The surface we are looking at belongs to DcuR, a DNA-binding transcriptional activator from Arenibacter. Our 94-residue minibinder lays two helices across it, covering a target helix with exposed hydrophobic side chains and lysines, along with neighbouring loops rich in polar residues.

Target sequence: MTYRLLQIDDDPVILFLHDKLLSKYTNSKIGQFENGKLVLDYILQNKDPNKHFMLLLDINMPVMNGWEFMDEISNYELKNNIKAIILTSSADNTDLKKSKTYPNVVNYIQKPLTREKIEKIPLLMKYLELTE

Starting binder: SPRRRGRTREEENAELIESFLGMFRENRKFTKHQLRNHVEILQEVLGLREEAREAEAVLREVEELDLGEEERERKKERVVDLLIRVLKEARRRQ

Predicted complex (target, then binder):
């Protein structure tokens, strides 16, 4: 079993901030992708029943947004290998309700991440500890 | 030159400020969602809530008003200009 943590966000300052924060919990590199299409291609090229991915997934991205990405992974029988934490810039209840329609979305968090937010999510802490 | 120990909050903030300014040198066009991220980082991570007050107010107009395309783009540019001003002043204080 291998575990990977990936960031998907089109904002380079968010990627930078979160990489610095999350790297306090792991020595492994955390993948970074600027849209849903790039991360989808990466996951499909690395498809393996023993590979598990935790995604820190922004919704509002060009090319393929976070919802379009979540819809696409349902076509590839990946729900058991992919867990997603939705990261949002707003407290919009519409997006929260929509996130609950995806069984592999395990949390919904307003950006930016903080130490407190990370430590309240046991599954994320597990991936940070197990990421290679 | 750095010593071999954990980074302080001041060192982390300085790195974040430089990352922001570097990004703004490369790209000045942002969505309202990206600008919201930027304002939140200044307020919540960098502790610059007072300094970011005008940028927050202009961003709220972008988010809440039904603006024409030209006016929306002008206000987004104003937010970027305000954010750069706050970041440069914060860098000077380091």
């Amino acid at each position: 079993m291998t575990y990977r943590l990936l960031q998907i966000d089109d904002d380079p300052v968010i990627l930078f901030l979160h990489d610095k924060l999350l790297s306090k919990y792991t020595n492994s590199k955390i993948g970074q992708f600027e849209n849903g299409k790039l991360v989808l291609d990466y996951i499909l090229q690395n498809k393996d029943p023993n590979k598990h991915f935790m995604l820190l997934l922004d919704i509002n991205m060009p090319v393929m947004n976070g919802w379009e990405f979540m819809d696409e992974i349902s076509n590839y029988e990946l729900k058991n290998n992919i867990k997603a934490i939705i990261l949002t810039s707003s407290a919009d209840n519409t997006d929260l309700k929509k996130s609950k329609t995806y069984p592999n979305v395990v949390n919904y968090i307003q950006k930016p991440l903080t130490r407190e937010k990370i430590e309240k999510i046991p599954l994320l802490m597990k991936y940070l500890e197990l990421t290679e | 030159s750095p010593r071999r120990r954990g980074r302080t909050r001041e060192e982390e903030n300085a790195e974040l400020i430089e990352s922001f300014l570097g990004m703004f040198r490369e790209n000045r066009k942002f969505t309202k969602h990206q600008l919201r991220n930027h304002v939140e980082i200044l307020q919540e991570v960098l502790g610059l809530r007072e300094e970011a007050r005008e940028a927050e107010a202009v961003l709220r107009e972008v988010e809440e008003l039904d603006l024409g395309e030209e006016e929306r783009e002008r206000k987004k540019e104003r937010v970027v200009d305000l954010l750069i001003r706050v970041l440069k002043e914060a860098r000077r204080r380091q």

Binder helix 1 follows the target helix from P12 to K24. Binder helix 2 touches that helix too, and reaches the target loops carrying D10, D11, N60, S89 and P112. Every structure and outcome here is computed, and none is measured. We compare each mutant with the parent, meaning the best design so far.

## Mutant 1: N37Q

We begin on binder helix 2, where N37 hydrogen-bonds to the target's D11 and rests against its I14. According to the model, N37Q probably lowers affinity a great deal.

Glutamine still bonds to target D11 and also reaches K111 and S89, but both it and the binder's I41 lose touch with target I14. The extra methylene may spoil a close fit. We keep the parent.

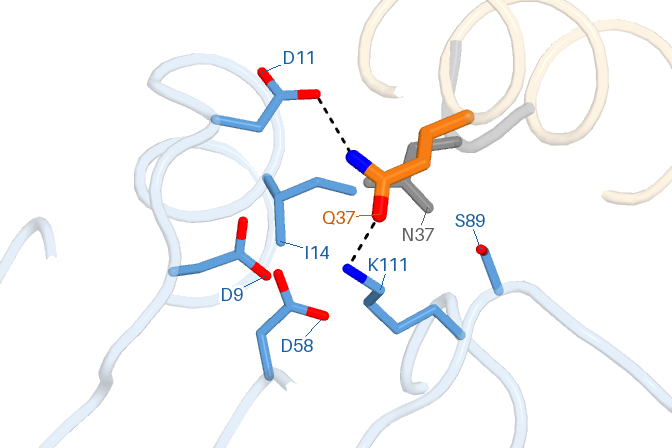
N37Q, with the old side chain in gray, the new one in orange, and target residues including D11, I14 and K111 in blue. Here and below, any dashes link polar atoms that lie close in one sampled model; the discussion ignores those that don't recur across predictions.

## Mutant 2: R7M

R7 sits in a binder loop and has no lasting contact with the target. We evaluate R7M, and the predicted verdict is a gain.

Methionine finds no stable partner either, so the contacts do not explain this one. R7M becomes part of the parent.

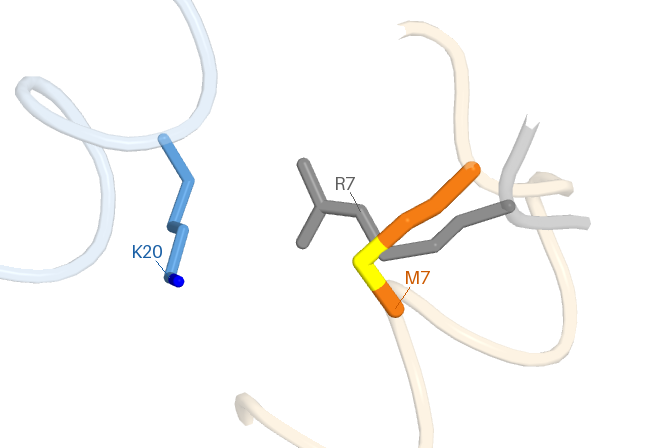
R7M, shown with the target's K20.

## Mutant 3: V45N

V45, on binder helix 2, nestles against the target's L17 and P112. With V45N, the modelled binder appears to hold the target far less tightly.

Asparagine keeps target L17 but loses P112, and other contacts go too, including the bond from binder N37 to target D11. A polar amide is probably a poor match for this greasy patch. Valine stays.

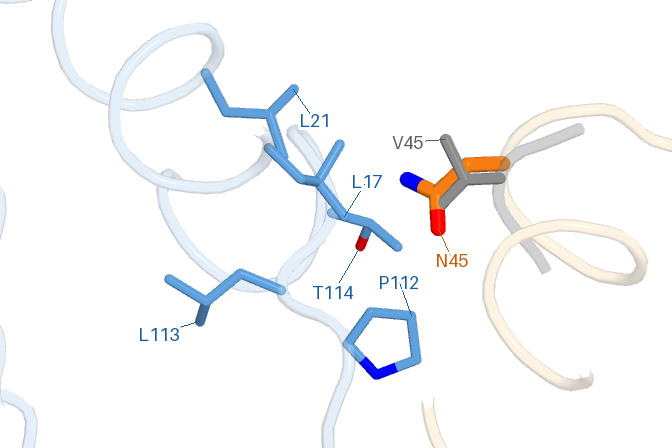
V45N among target residues including L17, L21 and P112.

## Mutant 4: Q34M

On the same helix, the binder's Q34 hydrogen-bonds to target D10 and leans on D11. If we make Q34M, we expect from the model that binding will be much weaker.

Methionine touches both aspartates but cannot donate a hydrogen bond. The binder shifts, and its E15 and L16 come away from target F16. This suggests that the glutamine helps set the whole pose, and we retain it.

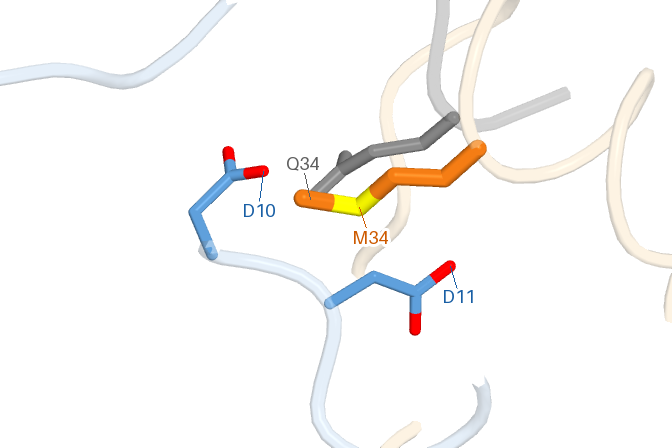
Q34M beside the target's D10 and D11.

## Mutant 5: E40N

E40, also on binder helix 2, only grazes the target's Q110, K111 and P112. Checked in silico, E40N looks like an upgrade.

Asparagine hydrogen-bonds to the target backbone at S89 and K111, and binder H33 gains a bond to S89. A plausible reason is that the shorter amide can both donate and accept hydrogen bonds, whereas a carboxylate only accepts. We carry E40N forward with R7M.

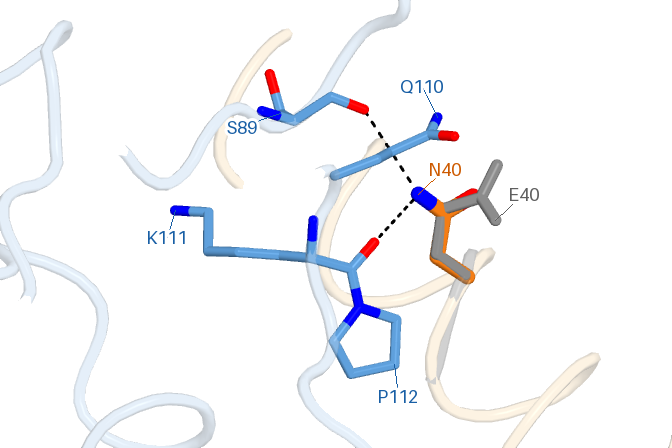
E40N with the target's S89, Q110, K111 and P112.

## Mutant 6: N37L

In this parent, binder N37 hydrogen-bonds to the target's D11 and K111 and touches I14. Compared with the parent, N37L is predicted to reduce affinity sharply.

Leucine merely rests on target K111, and binder H33 loses its hold on target N60 and S89. Leucine is roughly asparagine's size, so the missing polar group is the likely problem. We set it aside.

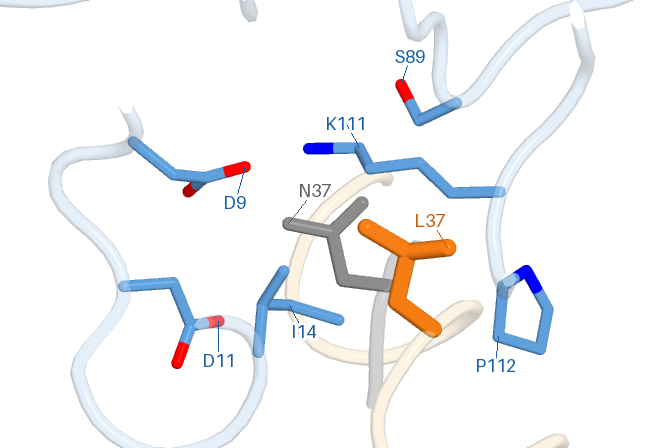
N37L amid target residues including D11, I14 and K111.

## Mutant 7: N37R

Now a long, positive arginine replaces that same asparagine between target D11 and K111. The model says N37R probably lowers affinity by a wide margin.

The prediction does not settle on a reliable arrangement, so we cannot describe new contacts. Arginine may simply be too large for the site, despite the acidic neighbours. The parent stands.

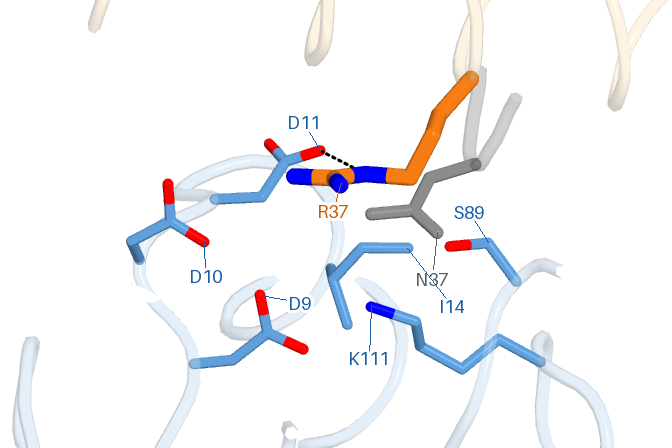
N37R with target residues including D9, D10, D11 and K111.

## Mutant 8: E15D

Over on binder helix 1, E15 lies against target F16 and forms a salt bridge with K20. For E15D, the computed verdict is neutral.

The shorter aspartate loses the bridge and only brushes target F16. Apparently those contacts contribute little from this position. With nothing gained, we keep glutamate.

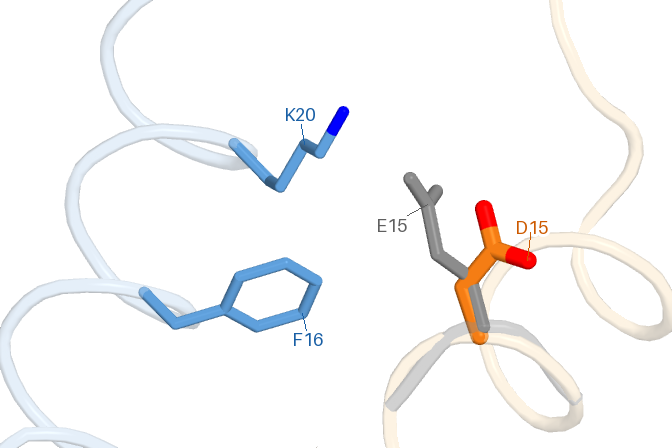
E15D near the target's F16 and K20.

## Mutant 9: M23W

Further along helix 1, the binder's M23 covers target P12 and V13. With M23W, the binder appears in the model to bind about as tightly as before.

Tryptophan trades target P12 for F16 while keeping V13. Binder H38 also picks up target V13, and binder H33 loses its bond to S89. These exchanges may cancel out, and methionine stays.

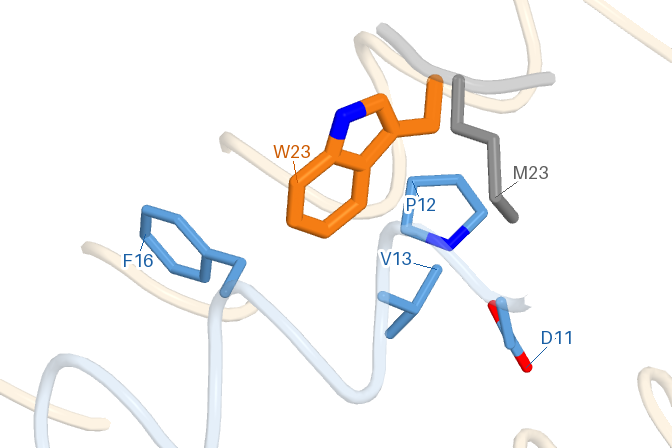
M23W with the target's D11, P12, V13 and F16.

## Mutant 10: E15W

We return to binder E15 and its target partners, F16 and K20. If we introduce E15W, the prediction is that the binder will bind less strongly.

Tryptophan lies against both partners, but the salt bridge goes, as does the bond from binder H33 to target S89. Since aspartate gives up the bridge harmlessly, added bulk or the loss of negative charge is a likelier cause. We leave this mutation out.

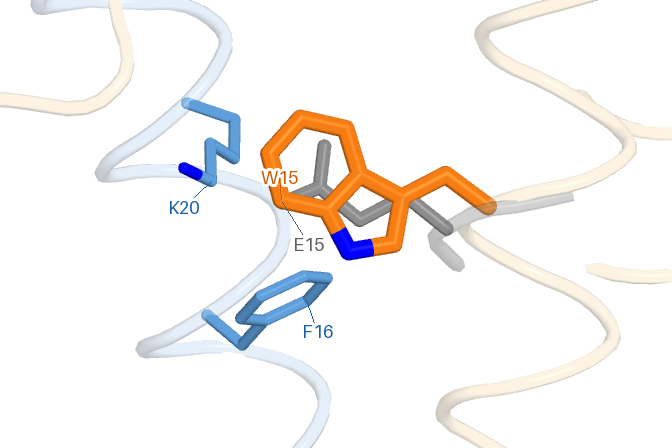
E15W beside the target's F16 and K20.

## Mutant 11: H38Q

H38, on binder helix 2, hydrogen-bonds to the target's D11. When we check H38Q computationally, it looks like a downgrade.

Glutamine hardly reaches that aspartate, and binder H33 again lets go of target S89. Glutamine can donate hydrogen bonds, but the histidine ring probably holds its donor in a better position. Histidine remains.

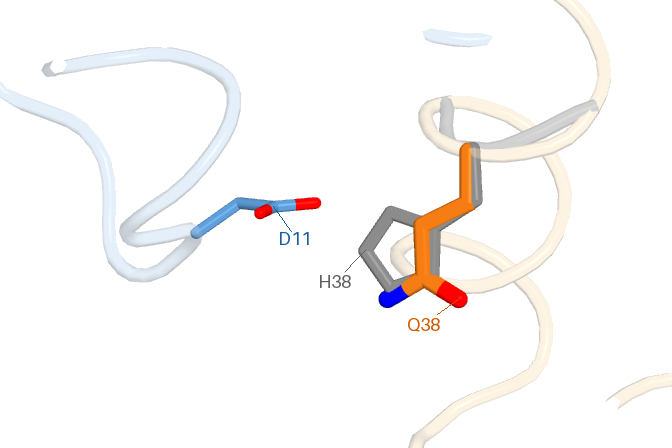
H38Q next to the target's D11.

## Mutant 12: Q34E

Recall that binder Q34 bonds to target D10 and touches D11. Relative to the parent, Q34E is predicted to cut affinity severely.

The shape is nearly unchanged, but a negative charge now sits close to target D10, and binder N37 loses its hydrogen bonds to D11 and K111. Like methionine, glutamate lacks the donor this site seems to need, and it probably adds repulsion. We keep glutamine.

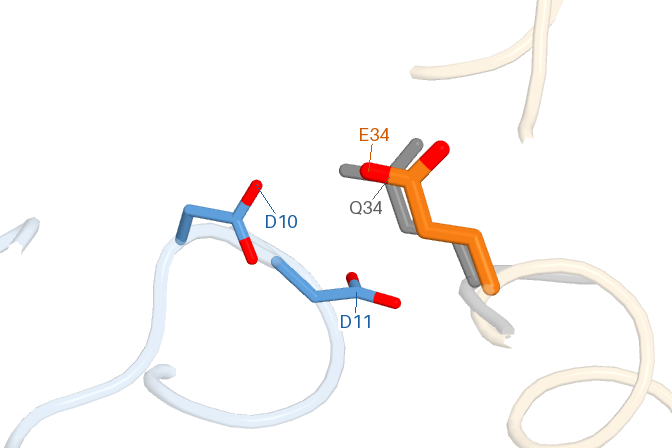
Q34E with the target's D10 and D11.

## Mutant 13: R4T

R4 lies in a loop near the binder's N terminus, without a persistent target contact. By the model's estimate, R4T probably leaves affinity about where it is.

Threonine makes no lasting contact either. The bond from binder H33 to target S89 disappears here too, which suggests that it matters little. The parent is unchanged.

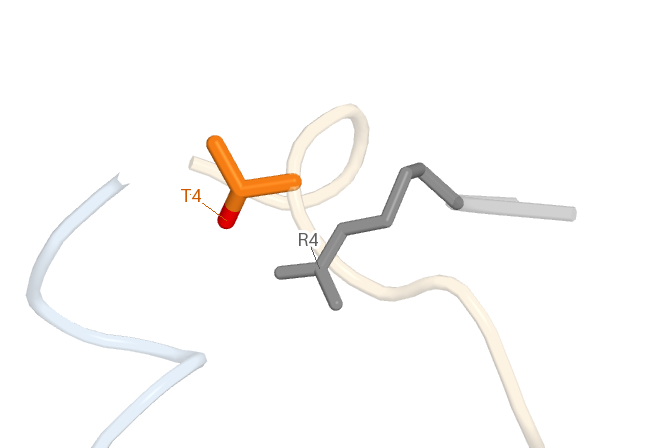
R4T, with the old binder laid onto the new pose and no target residue close enough to draw.

## Mutant 14: S19D

S19, on binder helix 1, sits against the target's F16. We put S19D to the model, and its verdict is a gain.

Aspartate keeps that contact and adds a salt bridge to target K20. Among other adjustments, binder M23 now touches target F16 as binder E15 leaves it. Pairing an acid with the nearby lysine is the likely benefit. S19D joins R7M and E40N in the parent.

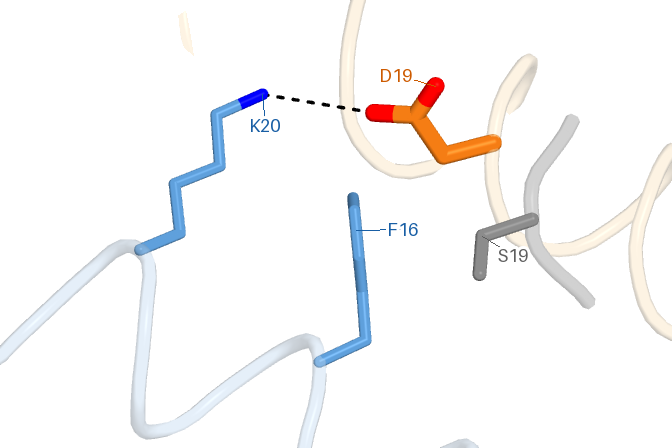
S19D alongside the target's F16 and K20.

## Mutant 15: E12Y

Early in helix 1, the binder's E12 forms a salt bridge with target K24. With E12Y, the binder appears to bind far less tightly in the prediction.

Tyrosine lies against target L17 and K20 and bonds to the backbone of L17. Yet the bridge to K24 is gone, and so is the one from binder D19 to target K20. The new packing apparently cannot replace those charge pairs, so glutamate stays.

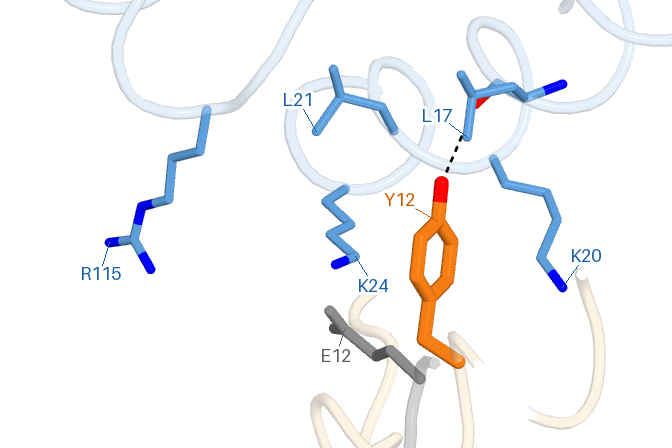
E12Y among target residues including L17, K20 and K24.

## Mutant 16: N37E

Binder N37 still bonds to target D11 and K111, while nestling against I14 and K111. If we change it to glutamate, binding is expected to be much weaker.

Glutamate forms a salt bridge with target K111, but it also brings its charge near the target's D9, D11 and D58. Binder N40 loses its bonds to the target backbone as well. Repulsion and extra length probably outweigh the bridge, and we retain asparagine.

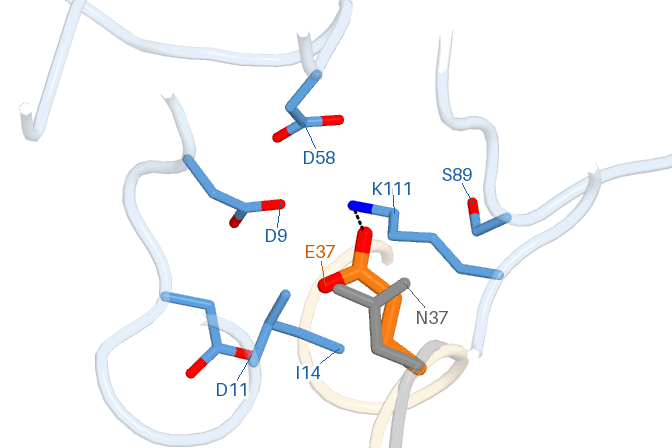
N37E with target residues including D9, D11, D58 and K111.

## Mutant 17: H33E

H33, on binder helix 2, rests on the target's N60. Tested in silico, H33E looks like a wash.

Glutamate keeps that contact and makes a backbone hydrogen bond to target S89, while binder N37 loses its bond to target K111. The gain and loss may balance, and we keep the parent.

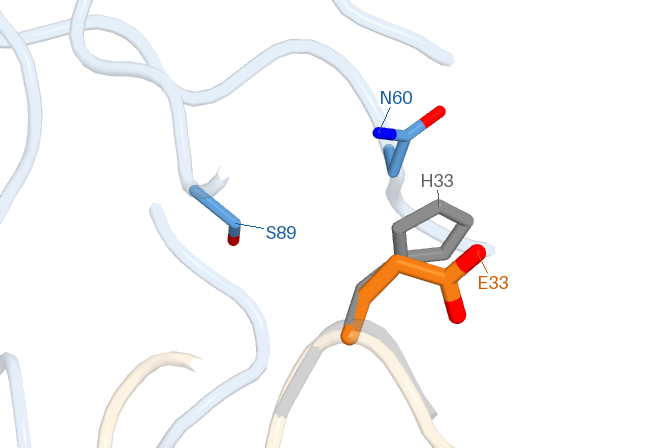
H33E beside the target's N60 and S89.

## The design and its target

The best design overall carries R7M/S19D/E40N. It is predicted to bind far better than the starting binder, and its interface is modelled with confidence.

Final sequence: SPRRRGMTREEENAELIEDFLGMFRENRKFTKHQLRNHVNILQEVLGLREEAREAEAVLREVEELDLGEEERERKKERVVDLLIRVLKEARRRQ

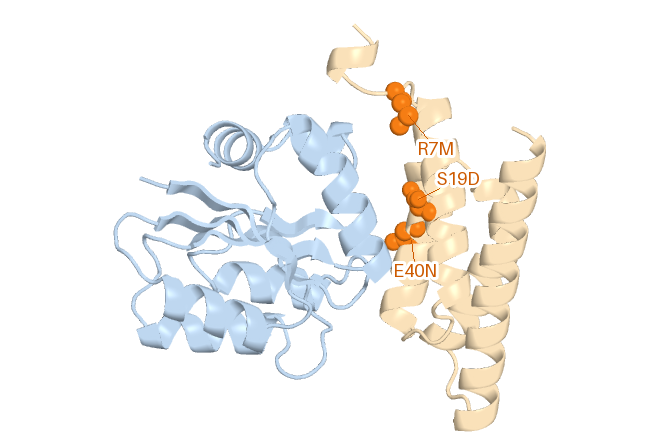
The whole final complex, with the target in pale blue, the binder in pale orange, and the side chains changed by R7M/S19D/E40N as orange spheres.

So what does this target want? On binder helix 2, the predictions favor precisely placed hydrogen-bond donors: Q34 for target D10, N37 and H38 for target D11, and N40 for the target backbone at S89 and K111. They also favor hydrophobic cover, with binder V45 on target L17 and P112. The binder's L16, F20, M23 and I41 extend that cover, although of these only M23 is varied here. On helix 1, they favor acids at binder positions 12 and 19, facing target K24 and K20 respectively.

Binder positions 4, 15, 23 and 33 each tolerate a substitution without a predicted gain. The predictions argue against acids at binder positions 34 and 37, a longer or nonpolar residue at 37, methionine at 34, glutamine at 38, a polar amide at 45, and large aromatics in place of the acids at 12 and 15.